# Designing an antibody Fv against a Leptospira VOC family protein

The target was a VOC family protein from Leptospira.

Target sequence: MPEQNVSRNKTLNLYSINLAGGENCSEPLHFYQSILGGKVLKESFGHAELELQSGLRIVFSKETEHCPVRGGTLTLHMSQNDPIDRILSHCQLLQDVPTQGYSLYEDHWGNWIWLYFAKN

Starting Fv, numbered sequentially along each chain: VH: EVQLVQSGPEVKKPGASIKVSCRASGYTFTRGTITWVRQAPGQGLEWMGWINGSGGKTNSAQKFQGRVTMTTDTSTSTAYMEVRSLRSDDTAVYYCARLLLVLPDDLNKDYWGQGTLVTVSS VL: DIVMTQSPLSLPVTLGQPASISCRSSRGIPEKFGIRFLNWFQQRPGQSPRRLIHNVSKLVSGVPDRFSGSGSRTDFTLKISRVEAEDVGVYYCMQYQRGRYTFGQGTKVEIK

Modelled complex:
């Protein structure tokens, strides 16, 4: 399978996407693990890493004077059995458009979650 | 269509507590947030707090922390707001509302309850 | 906490004339993904409040286009191009940040 090398030589590899971690990154780490699954790679006050089943890493970082961190945005597709209650119990509703099939939430740490309903 | 119907007016003595109800209909209650706002006679609007319909997440203004409790009953789609240790300056109309912060053009609409007058007098 | 300061607090206006209401925040209201959480509400006598404007300048559906909003960061303005009798009431700016809301003190608009 030598031809597997061709296309990757010309692009960067995505390592992680970052979200705001607040004051203790363990808190958002466990919240997002509870809704996305995955395994904890690192867990500390200032830094945490969650690896999803796809291999994508979500990194939580604490903002400091020298390392500003902006809130990130996730878009999640839901089906009828997905754990929306955890989002409902931990996030503030910013926008709800059920007739269009989506809602927007803000978590405790300044990140946004768009929820889109899966079609039947 | 969304409706918010509140409990009727009440008269309370100082030191008592009041629990105002807000029954919601016309949407999936557990997916929405109920915001509580009060207005003393002749005064402006004052945000008190909000609660997710699921009952798990709340937030309240610093002024009311320690005195206000917000709860829900998902089986009746009803939100409750309780103020303890009432004082005369807690006399106000108390509103529940479903407020959105990011509004699409054709679907953005806030919904307000009719208001509940609570009078605190000796 | 953020304080929202409106001026004037009372605004008598002649019918058909313009009106302008100022709202100033004690800290900058950030813009996030093109959205700045600054809103204007109207409360007519004896009625519940209703939202007129969101995201600084976006009219809520069903609000007459004689209303407009503008501003940036700390200074925001609501304008009525020609005041009508139905515009009598109290107008409030409102901000949101990190799960917390603040109303301004209100501006009473009356005809005269």
């Amino acid at each position: 399978m030598p031809e597997q090398n061709v296309s990757r030589n010309k692009t960067l590899n995505l390592y992680s996407i970052n979200l705001a971690g607040g004051e203790n990154c363990s808190e958002p780490l466990h919240f997002y693990q509870s809704i996305l699954g995955g395994k904890v790679l690192k867990e500390s006050f200032g830094h945490a890493e969650l690896e999803l089943q796809s291999g994508l890493r979500i990194v939580f970082s604490k903002e400091t004077e020298h390392c500003p961190v902006r809130g990130g945005t996730l878009t999640l597709h839901m089906s009828q059995n997905d754990p929306i209650d955890r989002i409902l119990s931990h996030c503030q509703l910013l926008q709800d458009v059920p007739t269009q099939g989506y809602s927007l939430y803000e978590d405790h740490w300044g990140n946004w979650i768009w929820l889109y309903f899966a079609k039947n | 269509e969304v409706q918010l119907v509140q409990s009727g007016p009440e008269v309370k003595k100082p030191g008592a507590s009041i629990k105002v109800s807000c029954r919601a209909s016309g949407y999936t209650f557990t997916r929405g947030t109920i915001t509580w706002v009060r207005q003393a006679p002749g005064q402006g609007l004052e945000w008190m707090g909000w609660i997710n319909g699921s009952g798990g997440k709340t937030n309240s203004a610093q002024k009311f922390q320690g005195r206000v409790t917000m709860t829900t009953d998902t089986s009746t789609s009803t939100a409750y707001m309780e103020v303890r240790s009432l004082r005369s300056d807690d006399t106000a109309v108390y509103y529940c509302a479903r407020l959105l912060l990011v509004l699409p053009d054709d679907l953005n609409k806030d919904y307000w309850g009719q208001g509940t007058l609570v009078t605190v007098s000796s | 906490d953020i304080v929202m300061t409106q001026s004037p607090l009372s605004l008598p206006v002649t019918l058909g004339q313009p009106a302008s209401i100022s709202c100033r925040s004690s800290r900058g209201i950030p813009e996030k993904f093109g959205i700045r959480f600054l809103n204007w509400f109207q409360q007519r006598p004896g009625q519940s409040p209703r939202r007129l404007i969101h995201n600084v300048s976006k009219l809520v559906s069903g609000v007459p286009d004689r209303f407009s909003g503008s501003g940036s960061r700390t200074d925001f303005t609501l304008k009525i191009s020609r005041v009508e009798a139905e515009d009598v009431g109290v107008y409030y700016c409102m901000q949101y940040q990190r799960g917390r809301y603040t109303f301004g003190q209100g501006t009473k608009v009356e005809i005269k």

Every effect reported here rests on a model's assessment of a predicted interface, so structures and outcomes alike were computed rather than measured.

1. The first candidate combined VH p.Arg98Ile + VL p.Tyr96His. VH Arg98 had formed a salt bridge with target Asp96, while VL Tyr96 lay against target Gln92 and Leu94 and hydrogen-bonded to Glu106. The predicted effect was negative, and the starting Fv remained the working design. No reliable binding arrangement emerged. Removing the partners of two acidic residues may have been responsible, though neither replacement was tested alone.

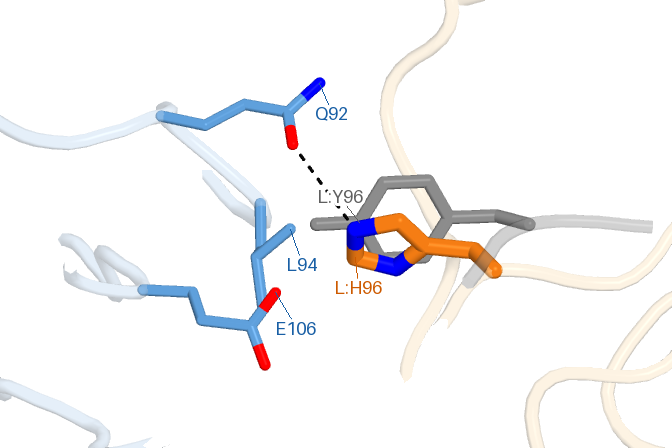
VL p.Tyr96His, with the old side chain in gray, the new one in orange, and target Gln92, Leu94 and Glu106 in blue. These views use one predicted model apiece and draw its polar contacts as dashes; the discussion ignores those that don't recur across predictions.

2. Next, VH p.Thr33Leu + VH p.Gly56Gln changed residues that had only grazed target Leu93 and Ser89, respectively. The pair had a negative predicted effect and was dropped. The model could not place the Fv with confidence, perhaps because one or both sites lacked room for a larger side chain.

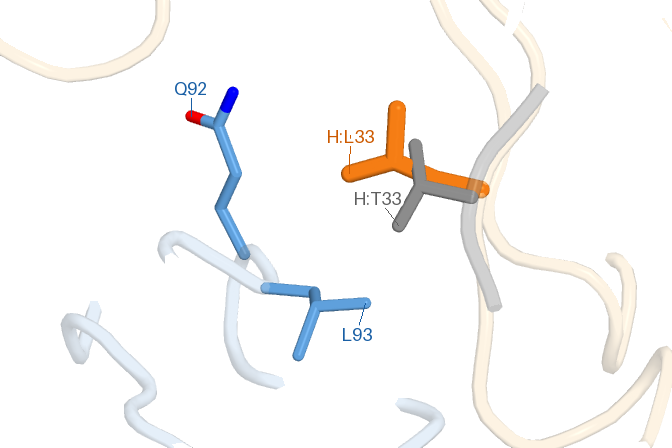
VH p.Thr33Leu beside target Gln92 and Leu93.

3. This candidate carried VH p.Ser54Asn + VH p.Leu101Phe + VL p.Tyr96Arg. VH Ser54 had brushed target Leu88 and Ser89, VH Leu101 had met target Leu94 through packing and a backbone hydrogen bond, and VL Tyr96 had contacted target Gln92, Leu94 and Glu106. The predicted effect was strongly positive, making this the working design. VH Asn54 rested on target Leu88 and hydrogen-bonded to Ser89, while VH Phe101 kept only the backbone bond. VL Arg96 hydrogen-bonded to target Gln92 and formed a salt bridge with Glu106. That charge pairing plausibly helped, although this candidate alone could not apportion the credit.

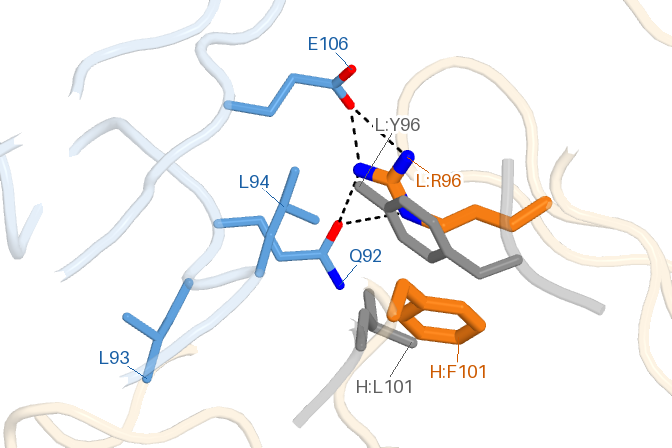
VL p.Tyr96Arg and VH p.Leu101Phe with target Gln92, Leu93, Leu94 and Glu106.

4. In VH p.Asn54His + VL p.Phe37Tyr, the outgoing asparagine had touched target Leu88 and Ser89, and the phenylalanine had leaned on target Trp112. The predicted effect was negative, so neither was kept. VH His54 lost the bond to target Ser89, VL Tyr37 scarcely reached target Trp112, and VL Lys32 lost its salt bridge to target Glu106. The added hydroxyl may have disturbed the aromatic packing, but either replacement could have contributed.

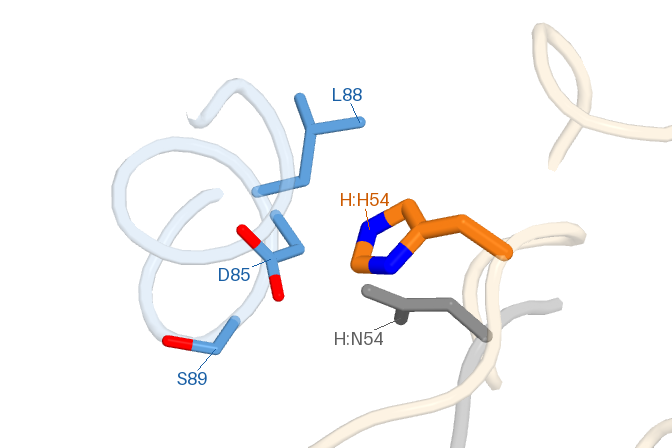
VH p.Asn54His near target Asp85, Leu88 and Ser89.

5. The single replacement VH p.Gly32Phe altered a glycine that had made only slight contact with target Leu93. Its predicted effect was positive, and it joined the working design. The new ring packed against that leucine, probably covering hydrophobic surface that glycine had left exposed. Contacts also appeared elsewhere, including VH Asn108 with target Gln95 and VL Ile35 with target Trp112.

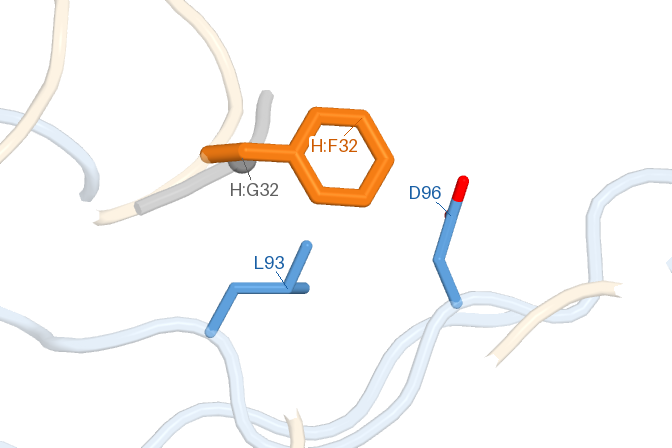
VH p.Gly32Phe with target Leu93 and Asp96.

6. VH p.Arg31Gly + VH p.Val102Asp came next. VH Arg31 had formed a salt bridge with target Asp96, and VH Val102 had bonded to the backbone of target Leu94 while nestling against Leu94 and Gln95. With a strongly negative predicted effect, the candidate was discarded. Its modelled complex was uncertain. Likely causes were the removal of the salt bridge and the arrival of a negative charge beside a hydrophobic leucine.

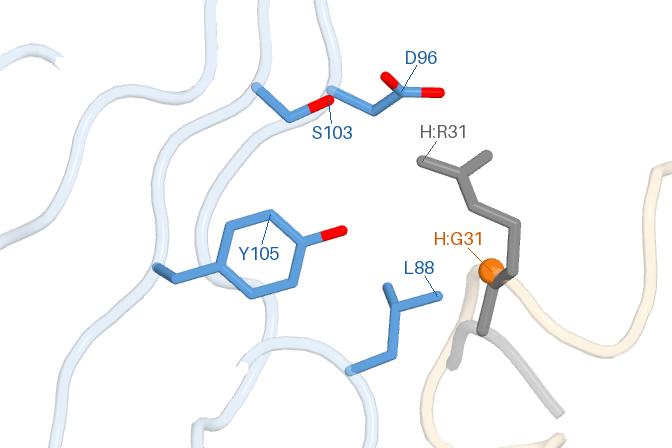
VH p.Arg31Gly with target Leu88, Asp96, Ser103 and Tyr105.

7. VL p.Arg96Tyr restored the original residue where arginine had engaged target Gln92 and Glu106. The predicted effect was strongly negative, and arginine stayed. Tyrosine packed against target Gln92, Leu94 and Glu106 and hydrogen-bonded to the glutamate, but could not supply a salt bridge. This reversal isolated the position, suggesting that a complementary charge mattered more here than broad packing.

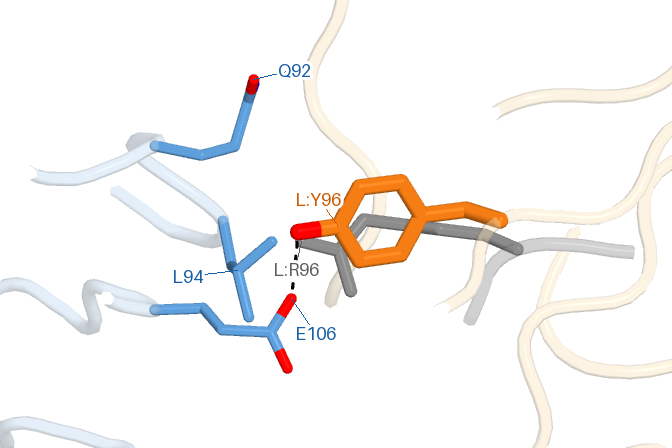
VL p.Arg96Tyr beside target Gln92, Leu94 and Glu106.

8. The replacements were VH p.Trp50His + VH p.Leu100Ile + VH p.Asn108Met. On the target, the tryptophan had touched Gln92, the leucine Leu93 and Leu94, and the asparagine Gln95 and the backbone of Asp96. The predicted effect was roughly neutral, leaving the working design unchanged. VH His50 and VH Ile100 made only glancing contacts, and VH Phe101 lost its backbone bond. Gains may have offset this: VH Met108 lay against target Gln95 and Asp96, VH Arg31 bonded to target Tyr105, and VL Arg98 reached target Trp109.

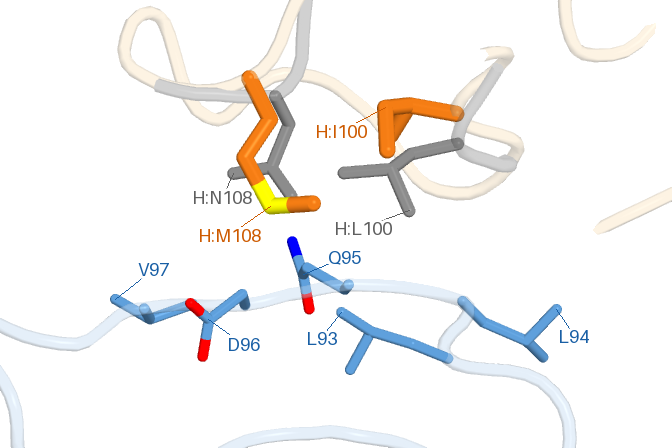
VH p.Asn108Met and VH p.Leu100Ile along target Leu93 to Val97.

9. VH p.Arg31His + VH p.Thr33Trp + VH p.Leu107Arg changed the salt-bridge partner of target Asp96, a threonine skimming target Gln92 and Leu93, and a leucine skimming target Asp96 and Thr99. The predicted effect proved strongly negative, and none was retained. No dependable complex was predicted. Histidine, shorter and mostly uncharged, was probably a poor substitute for arginine, and tryptophan may have been too bulky.

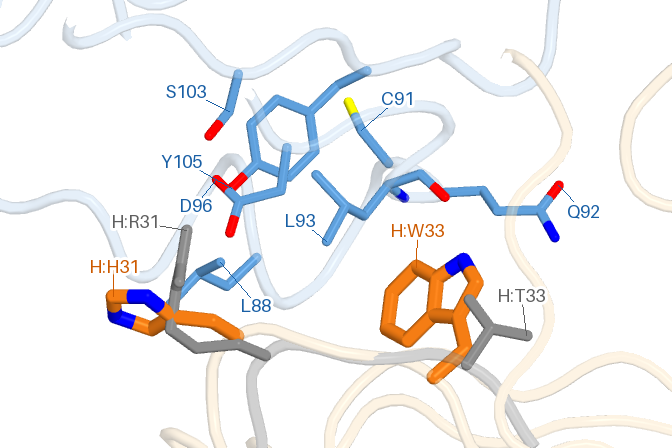
VH p.Arg31His and VH p.Thr33Trp with target residues including Gln92, Leu93 and Asp96.

10. Before VH p.Phe101Leu + VL p.Ile35His, the phenylalanine had shared a backbone hydrogen bond with target Leu94, and the isoleucine had rested on target Trp112. A negative predicted effect ruled the pair out. VH Leu101 packed against target Gln92 and Leu94 without the backbone bond, while VL His35 still touched target Trp112. The lost bond or histidine's polarity could have mattered, although leucine had made that same bond in the starting Fv.

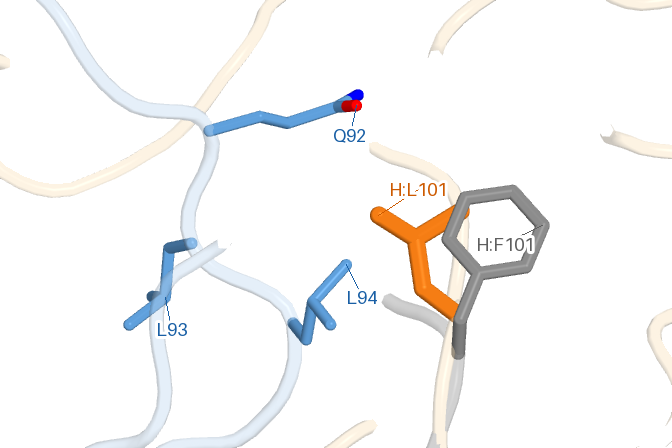
VH p.Phe101Leu beside target Gln92, Leu93 and Leu94.

11. VH p.Asn54Gly removed a side chain that had lain against target Leu88. The predicted effect was essentially neutral, and the working design kept asparagine. Glycine made no consistent target contact, which suggested that this side chain had contributed little at that stage.

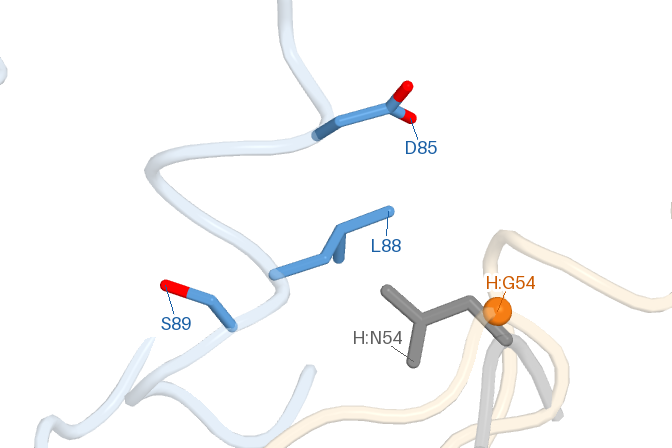
VH p.Asn54Gly near target Asp85, Leu88 and Ser89.

12. In VH p.Pro104Thr + VL p.Tyr101Asp, the proline had packed against target Gln95 and the tyrosine had hydrogen-bonded to target Gln92. Together they had a negative predicted effect and were set aside. VH Thr104 preserved the packing, but VL Asp101 found no stable partner, and VH Asn108 lost its hold on target Gln95 and Asp96. Aspartate was probably too short to stand in for tyrosine, and removing proline may have loosened the VH loop.

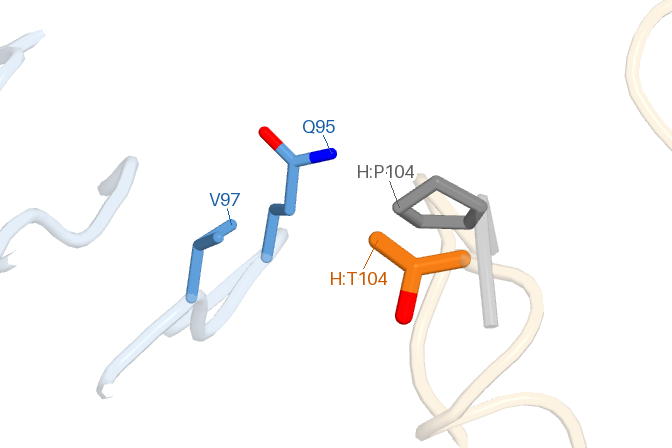
VH p.Pro104Thr with target Gln95 and Val97.

13. VH p.Lys57Ala + VH p.Leu100Met replaced a lysine that had touched target His90 and hydrogen-bonded to His108, and a leucine that had sat against target Leu93 and Leu94. The predicted effect was positive, and both entered the working design. VH Ala57 still touched target His90 and made backbone-to-backbone hydrogen bonds with Leu88 and Ser89. VH Met100 packed against target Leu93 and Gln95, and VH Asn54 gained a bond to target Asp85. The small alanine may have let its loop settle closer, though flexible methionine could also have helped.

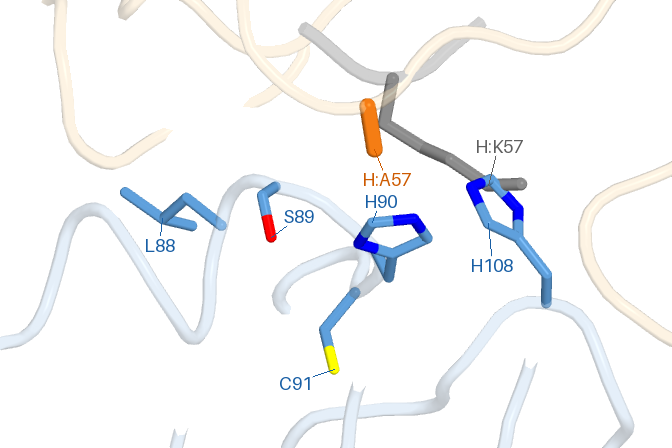
VH p.Lys57Ala with target Leu88 to Cys91 and His108.

14. This candidate joined VH p.Arg31Tyr + VL p.Phe33Ser + VL p.Gly99Gln. On the target, the arginine had engaged Asp96 and Ser103, the phenylalanine had covered Thr73 and Trp112, and the glycine's backbone had bonded to Glu106. The predicted effect was strongly negative, so the working design stood. VL Gln99 added contacts with target Gln92, Asp107 and His108. However, VH Tyr31 met target Asp96 and Pro98 without a salt bridge, VL Ser33 missed target Thr73, and VH Phe32 left target Leu93. These losses apparently outweighed the additions.

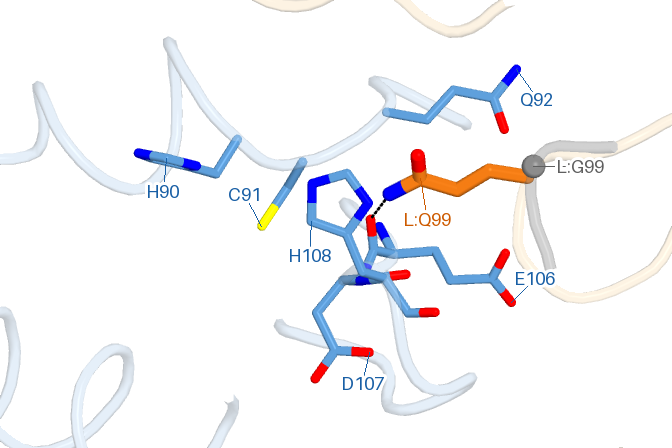
VL p.Gly99Gln with target residues including Gln92, Glu106, Asp107 and His108.

15. VH p.Arg31Leu + VH p.Thr33Ile + VH p.Thr58Lys altered the arginine paired with target Asp96 and Ser103, a threonine grazing target Gln92 and Leu93, and another grazing target His108. The candidate was rejected for a strongly negative predicted effect. The model found no trustworthy placement, so contacts could not explain the result, though leucine's inability to form the salt bridge was a plausible factor.

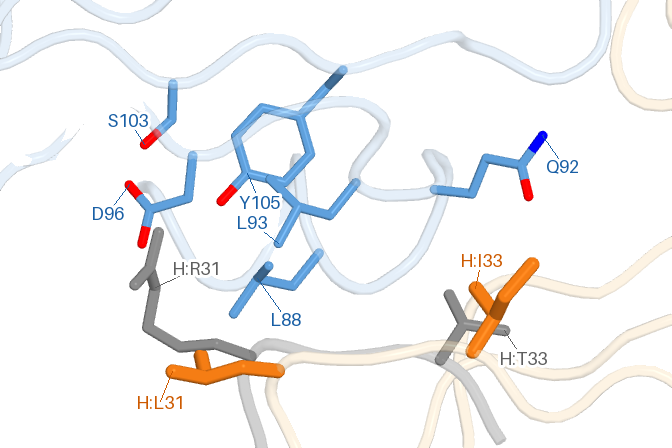
VH p.Arg31Leu and VH p.Thr33Ile with target residues including Gln92, Leu93, Asp96 and Ser103.

The best design overall was candidate 13, carrying VH p.Gly32Phe + VH p.Ser54Asn + VH p.Lys57Ala + VH p.Leu100Met + VH p.Leu101Phe + VL p.Tyr96Arg. Relative to the start, the predicted effect was strongly positive, and the interface was modelled with confidence.

Final sequence: VH: EVQLVQSGPEVKKPGASIKVSCRASGYTFTRFTITWVRQAPGQGLEWMGWINGNGGATNSAQKFQGRVTMTTDTSTSTAYMEVRSLRSDDTAVYYCARLMFVLPDDLNKDYWGQGTLVTVSS VL: DIVMTQSPLSLPVTLGQPASISCRSSRGIPEKFGIRFLNWFQQRPGQSPRRLIHNVSKLVSGVPDRFSGSGSRTDFTLKISRVEAEDVGVYYCMQRQRGRYTFGQGTKVEIK

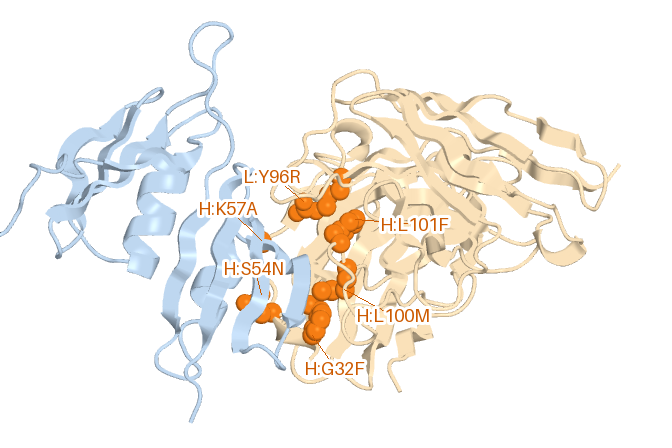
The final complex, with the target in pale blue, the Fv in pale orange, and side chains that differ from the start as orange spheres.

The predictions favored a binder that gripped the target strand from Gln92 to Asp96 and offered positive charges to nearby acids. The clearest case was VL Arg96 opposite target Glu106. VH Arg31 opposite target Asp96 also looked important: every candidate lacking it fared much worse, though each carried other replacements.

Along that strand, the favored design used backbone hydrogen bonds from VH Phe101 and VH Val102 to target Leu94, with hydrophobic VH Phe32 and VH Met100 over target Leu93. Small VH Ala57 sat by target Leu88 to His90, VL Tyr101 bonded to target Gln92, and nonpolar VL Phe33, Ile35 and Phe37 gathered around target Trp112. VH position 54 appeared less demanding, since it tolerated glycine.

The predictions argued against giving up either arginine. More tentatively, because the evidence came from combined replacements, they disfavored larger residues at VH 33, aspartate at VH 102 or VL 101, and more polar side chains around target Trp112.